# Fitting a minibinder to a DUF4351 helical surface

How does a small protein grip a surface that is greasy in some places and charged in others? Our target, a DUF4351 domain-containing protein from a Myxococcales bacterium, poses that problem with helices that display lysines and arginines alongside alanines, leucines and a methionine. Every structure here is predicted, and every verdict on binding is computed from those structures rather than measured.

Target sequence: MLAETLGNILDERHEKGREEGLQEGEARGIAKGREEGREEGEARGIAKGREEGLLKGLQKGEARGIAKGRVEGALSSLLKLVEMKFGTIGEADKERLAQLDSDQVTRALSRILTANTLADIF

We start from a 75-residue minibinder that meets the site with two helices: SSSNRRLRRAIRTLLRNLRELSTAIDDLDEGEDGGGSSDDDDDSDERAVRKLEKSSEEVVDAIDSLERAMEEEKQ

In silico complex, binder last:
């Protein structure tokens, strides 16, 4: 009788310790899983947003680069028109023409039809 | 002469296309300043890029036409 009672008490303590360990392990596992899930979700969202922004920036940059190349082609045509209308021009005038931006190329083209001198197109 | 008339027309066509290209560049830059929803912003950016690409192709065609007209005028 005494030995059985002591054995039951020890078994109950052992069972209770095991159950508490399992409960603490489950709670820690849930908390760790929630934090890791939140951290991973935030990191994934930042990476996706960064990738999409880079792709859009590259697309827009390529389009602007193509447009700049078209303006440079128009400048080349302008130089040919100038030489056709006014003959050979000096290096200073070629350099000034080579530095024209898009608006200035457009303005020079609009003026060349009626220009009497090279100065009229600037 | 007819070659001179074609040259003037080619210059005017290039002028028109360059102005449209400038407008397309401005539209692309203004889209970057917008603060609308992401779906609306994506559509606006895509339209601006398509407009810019179309305008760029038209400029190429106009340059080609102008160069042919210049060659005719030299003949």
């Amino acid at each position: 009788m005494l030995a059985e009672t002591l054995g039951n008490i020890l078994d109950e303590r052992h069972e209770k310790g095991r159950e508490e360990g399992l409960q603490e392990g489950e709670a820690r596992g849930i908390a760790k899983g929630r934090e890791e899930g939140r951290e991973e979700g935030e990191a994934r969202g930042i990476a996706k947003g960064r990738e999409e922004g880079l792709l859009k920036g590259l697309q827009k940059g390529e389009a602007r680069g193509i447009a700049k190349g078209r303006v440079e082609g128009a400048l080349s045509s302008l130089l040919k028109l100038v030489e056709m209308k006014f003959g050979t021009i000096g290096e200073a005038d070629k350099e000034r023409l080579a530095q024209l931006d898009s608006d200035q190329v457009t303005r020079a083209l609009s003026r060349i039809l009626t220009a009497n001198t090279l100065a009229d197109i600037f | 002469s007819s070659s001179n008339r074609r040259l003037r027309r080619a210059i005017r066509t290039l002028l028109r296309n360059l102005r449209e290209l400038s407008t397309a560049i401005d539209d692309l830059d203004e889209g970057e300043d917008g603060g609308g929803s992401s779906d609306d912003d994506d559509d606006s950016d895509e339209r601006a890029v398509r407009k810019l690409e179309k305008s760029s192709e038209e400029v190429v065609d106009a340059i080609d036409s102008l160069e042919r007209a210049m060659e005719e005028e030299k003949q």

Each variant is made from, and compared with, the best design so far, the incumbent. Mutations are always in the binder.

## Leu14Arg/Leu15Phe

Introduced into this binder, Leu14Arg/Leu15Phe is a large predicted setback. In the incumbent, both first-helix leucines touch target Leu109, and Leu15 also meets target Thr106 and Ser110. The variant has no reliable docking arrangement. Burying a charge or crowding in a ring could each be responsible.

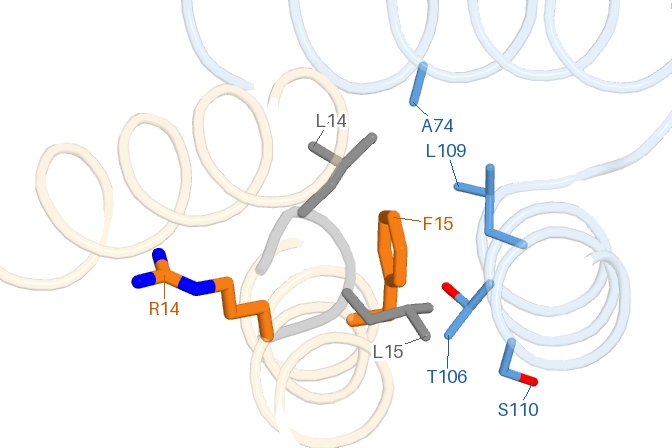
Leu14Arg/Leu15Phe near target Thr106, Leu109 and Ser110, with old side chains gray, new ones orange and target residues blue. Each close-up shows one of several predicted models, with close polar atoms joined by dashes; the text counts only contacts that most of the models share.

## Ile25Met/Leu28Glu

Predicted affinity following Ile25Met/Leu28Glu is maintained. Met25 keeps the isoleucine's contact with target Ala67, reaches target Lys68 and makes a backbone hydrogen bond with target Arg64. Glu28 trades packing against target Lys60 and Arg64 for a salt bridge to that arginine, while binder Glu32 loses its own. Gains and losses may cancel, and the incumbent stays.

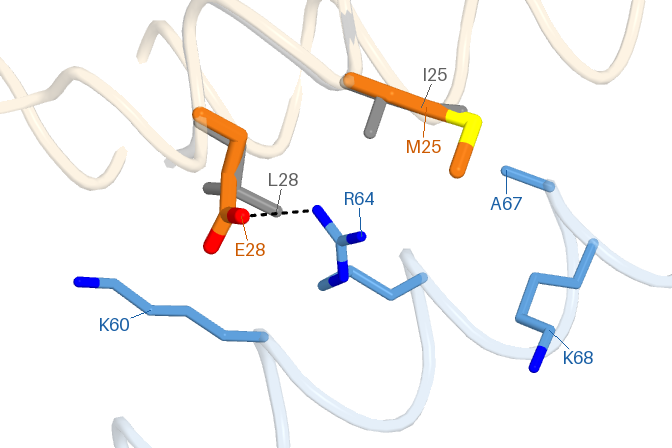
Ile25Met/Leu28Glu beside target Lys60, Arg64, Ala67 and Lys68.

## Leu66Tyr

In the Leu66Tyr variant, the binder's modelled hold is much weaker. This second-helix leucine rests on target Leu81, whereas tyrosine meets target Met84. The binder shifts, and its Glu32 and Asp45 lose their salt bridges, suggesting that the ring is too bulky for the original fit.

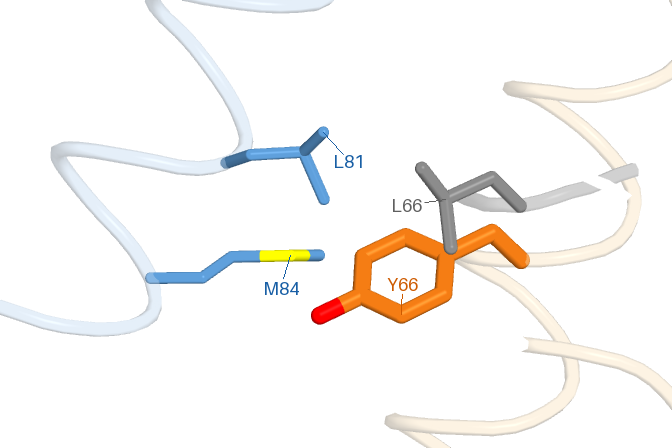
Leu66Tyr with target Leu81 and Met84, the old binder overlaid on the new pose.

## Arg8Ile

For Arg8Ile, the affinity prediction shows no real departure from the incumbent. Both side chains lie against target Leu113, so this first-helix contact probably needs only hydrocarbon, which arginine's stem already supplies. We keep Arg8.

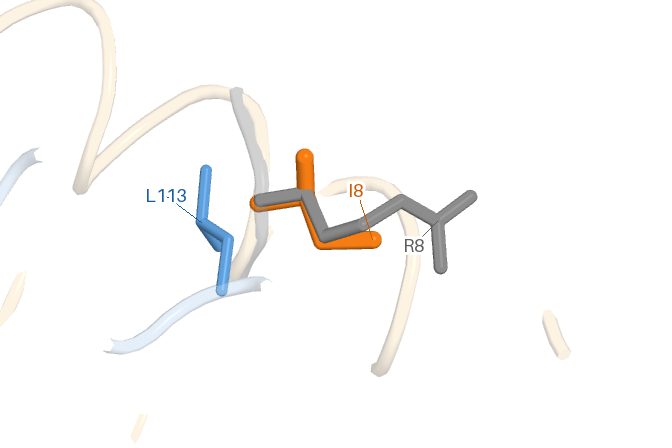
Arg8Ile next to target Leu113.

## Asp42Lys

Against the target, Asp42Lys is predicted to perform on par with the incumbent. The second-helix aspartate pairs with target Lys56, while lysine finds no lasting partner. That salt bridge seems dispensable, perhaps because water competes for it, but the mutation earns no place.

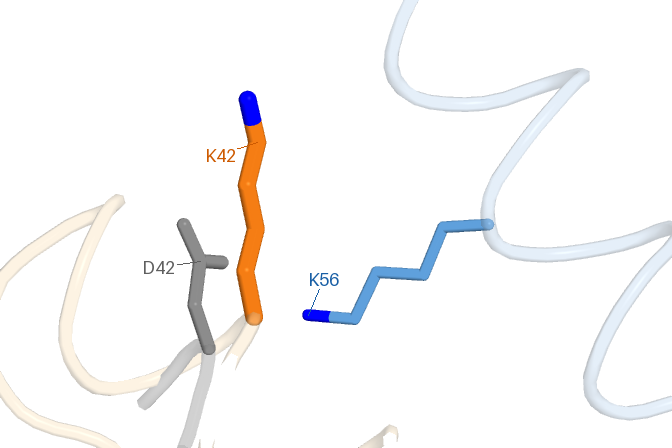
Asp42Lys near target Lys56.

## Leu28Trp/Glu67Ser

Leu28Trp/Glu67Ser is a major setback for computed binding. Trp28 still touches target Lys60 but leaves target Arg64, and Ser67, on the second helix, gives up the glutamate's salt bridge to target Lys80. Binder Glu32 and Asp45 also lose their original charge partners. We cannot divide the blame between added bulk and lost charge.

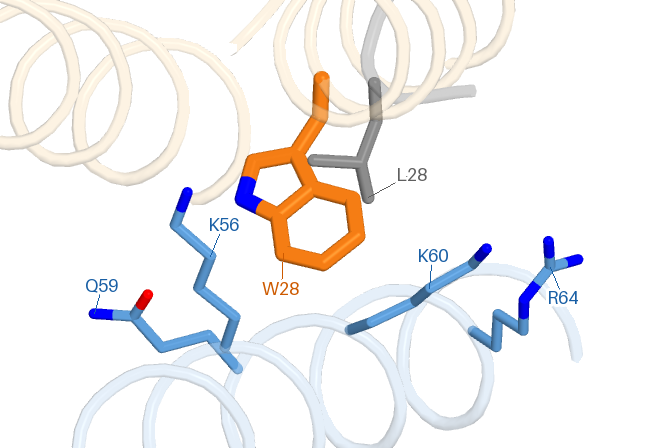
Leu28Trp among target Lys56, Gln59, Lys60 and Arg64.

## Leu18Glu

Following Leu18Glu, expected affinity decreases sharply. Leu18, midway along the first helix, covers target Ala74, and with glutamate no trustworthy complex emerges. An alanine cannot compensate a carboxylate for the water it sheds, which likely explains the loss.

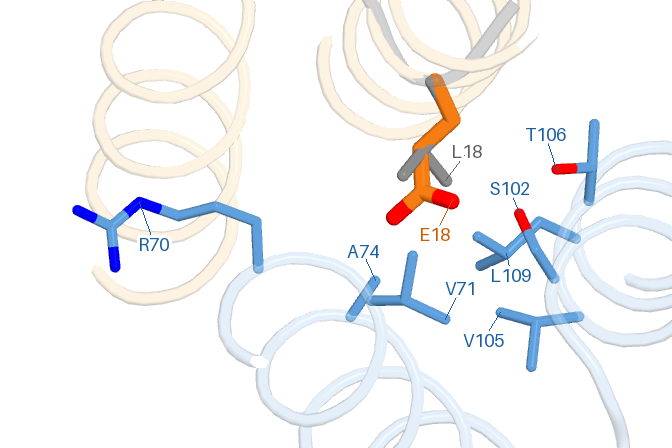
Leu18Glu overlaid on the earlier design's pose, near target Arg70, Val71, Ala74 and Leu109.

## Asp29Glu

With Asp29Glu, the binder's predicted hold is essentially unchanged. The aspartate, late in the first helix, bridges to target Arg64, which the longer glutamate only grazes. Binder Glu32 still pairs with that arginine and may suffice. Asp29 stays.

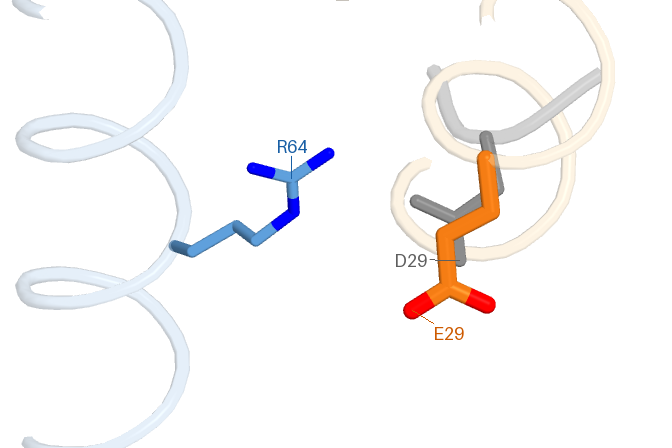
Asp29Glu beside target Arg64.

## Met70Tyr

Met70Tyr brings a steep decline in modelled affinity. The second-helix methionine nestles among target Lys80, Leu81 and Met84. Tyrosine loses Leu81, and binder Lys74 comes away from Met84. A flexible chain apparently fits where a rigid ring cannot.

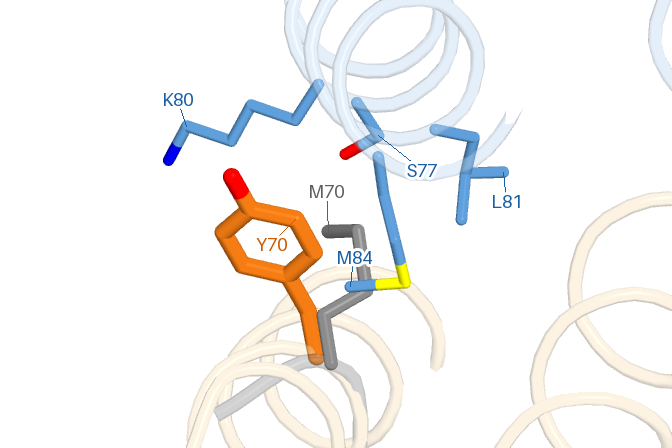
Met70Tyr with target Ser77, Lys80, Leu81 and Met84.

## Ile11Met/Leu15Thr

The Ile11Met/Leu15Thr variant is predicted to perform worse than the incumbent. Met11 preserves the first-helix contacts with target Leu81 and Leu113, but the shorter, more polar Thr15 keeps only target Thr106, losing Leu109 and Ser110. That makes threonine the likelier cause, though neither mutation is tested alone.

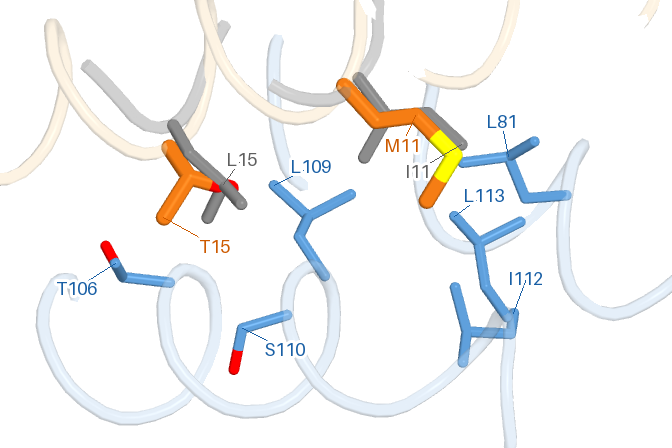
Ile11Met/Leu15Thr facing target Leu81, Thr106, Leu109, Ser110 and Leu113.

## Val49Ala

Val49Ala is a neutral change for predicted binding. The second-helix valine leans on target Gln59, which alanine no longer reliably reaches. Binder Glu32 and Asp42 lose their salt bridges too, while binder Leu21 picks up target Arg70. This end of the interface seems forgiving, and we retain the incumbent.

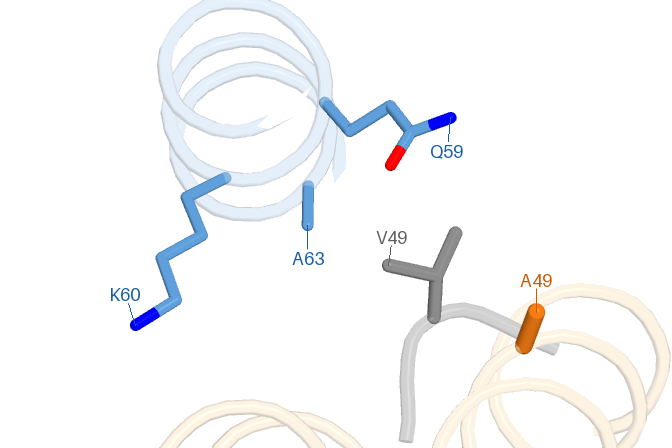
Val49Ala near target Gln59, Lys60 and Ala63.

## Arg8Ile/Leu28Arg

Computed affinity decreases following Arg8Ile/Leu28Arg. Ile8 again touches target Leu113 and is neutral alone, so suspicion falls on Arg28. It puts positive charge close to target Lys60, and binder Glu32 loses its contacts. Repulsion is a plausible reason, consistent with glutamate being tolerated here alongside Ile25Met.

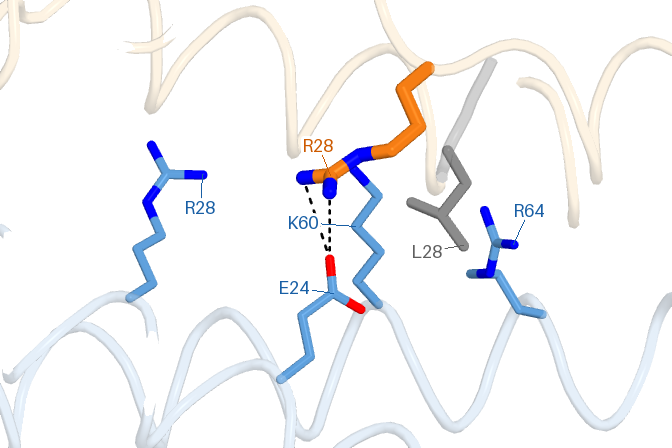
Leu28Arg with the target's Glu24, Arg28, Lys60 and Arg64, the old binder overlaid on the new pose.

## Arg12Tyr/Val49Asn

In the Arg12Tyr/Val49Asn variant, the expected hold is about the same. Tyr12, on the first helix, takes over arginine's contact with target Leu113, while Asn49 merely brushes target Gln59. As with alanine, loosening position 49 seems to cost little. Neither mutation is kept.

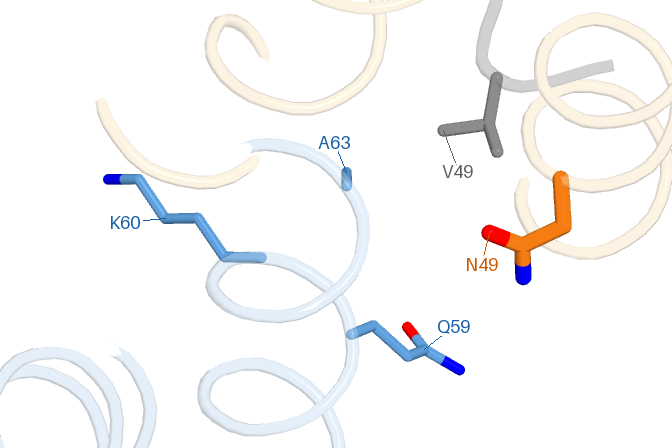
Val49Asn near target Gln59, Lys60 and Ala63.

## Asn4Leu/Ile25Val

Asn4Leu/Ile25Val gives an improvement in predicted affinity. Position 4, near the binder's amino terminus, makes no persistent target contact before or after, and the smaller Val25 nearly lets go of target Ala67. Binder Ser56 still hydrogen-bonds to target Arg70, though no longer through backbone. Leucine may favor the helix, but the contacts do not explain the gain, and neither mutation can claim it alone. Both enter the new incumbent.

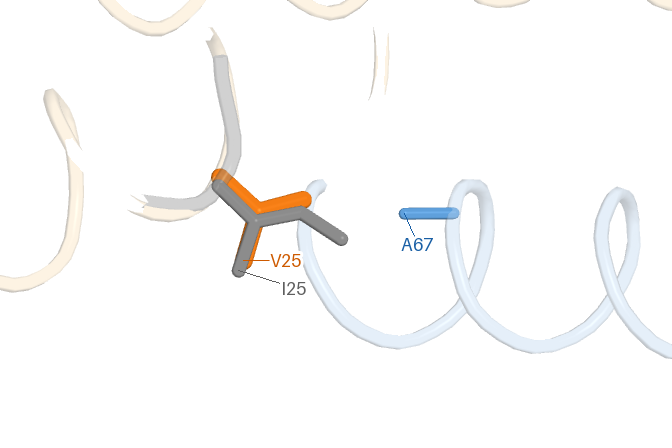
Ile25Val beside target Ala67.

## Ile11Ala/Glu67Met

Ile11Ala/Glu67Met is predicted to perform far worse than this incumbent. Ile11 spans target Leu81 and Leu113, while Glu67 hydrogen-bonds to target Ser77 and pairs with target Lys80. The variant yields no dependable pose. Alanine could leave a cavity and methionine cannot form a salt bridge, so either or both may matter.

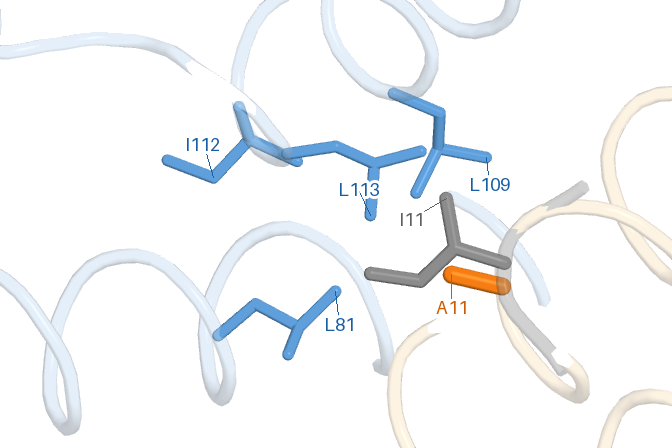
Ile11Ala facing target Leu81, Leu109, Ile112 and Leu113.

## Val60Gly

Introduced into the incumbent, Val60Gly improves predicted binding. The second-helix valine presses against target Arg70, which glycine scarcely touches. Binder Ser56 regains its backbone hydrogen bond to that arginine, and binder Val49 adds a contact with target Lys60. Removing the side chain may let the helix settle better, although glycine usually destabilizes helices. We carry it forward.

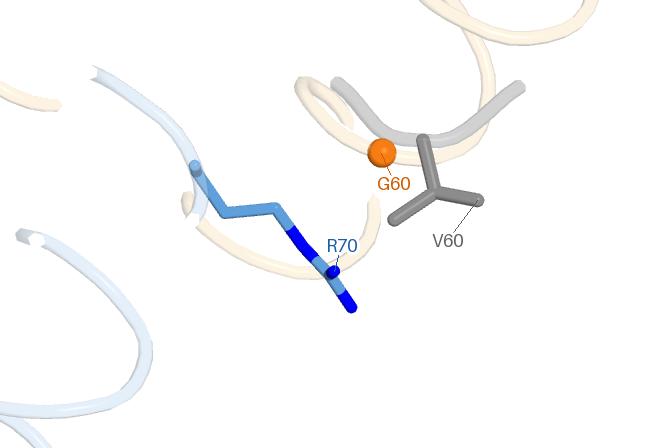
Val60Gly next to target Arg70.

## What the predictions favor

The best design carries Asn4Leu/Ile25Val/Val60Gly, has a confidently modelled interface and is predicted to bind better than the start: SSSLRRLRRAIRTLLRNLRELSTAVDDLDEGEDGGGSSDDDDDSDERAVRKLEKSSEEVGDAIDSLERAMEEEKQ

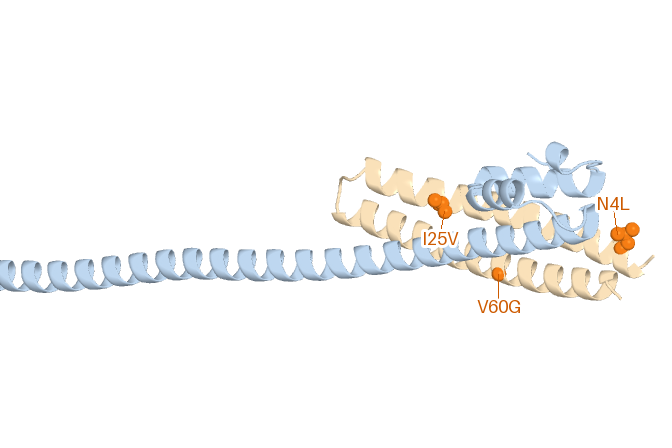
The final complex, with the target pale blue, the binder pale orange and side chains that differ from the start as orange spheres.

The predictions favor an aliphatic core. Binder Leu18 covers target Ala74, while Leu66 and Met70 meet target Leu81. Binder Ile11, Leu14 and Leu15 face the target surface around Leu109 and Leu113 and also look worth preserving, though the evidence comes from paired mutations. Avoid charge at binder position 18 and tyrosine at 66 or 70.

Around that core, they favor keeping binder Glu67 opposite target Lys80, again on paired evidence, and avoiding positive charge at binder position 28. Binder positions 8, 12, 29, 42 and 49 tolerate the substitutions tried, so not every salt bridge is essential. Finally, more contact is not always favored: the preferred design has glycine at binder position 60, leaving room beside target Arg70.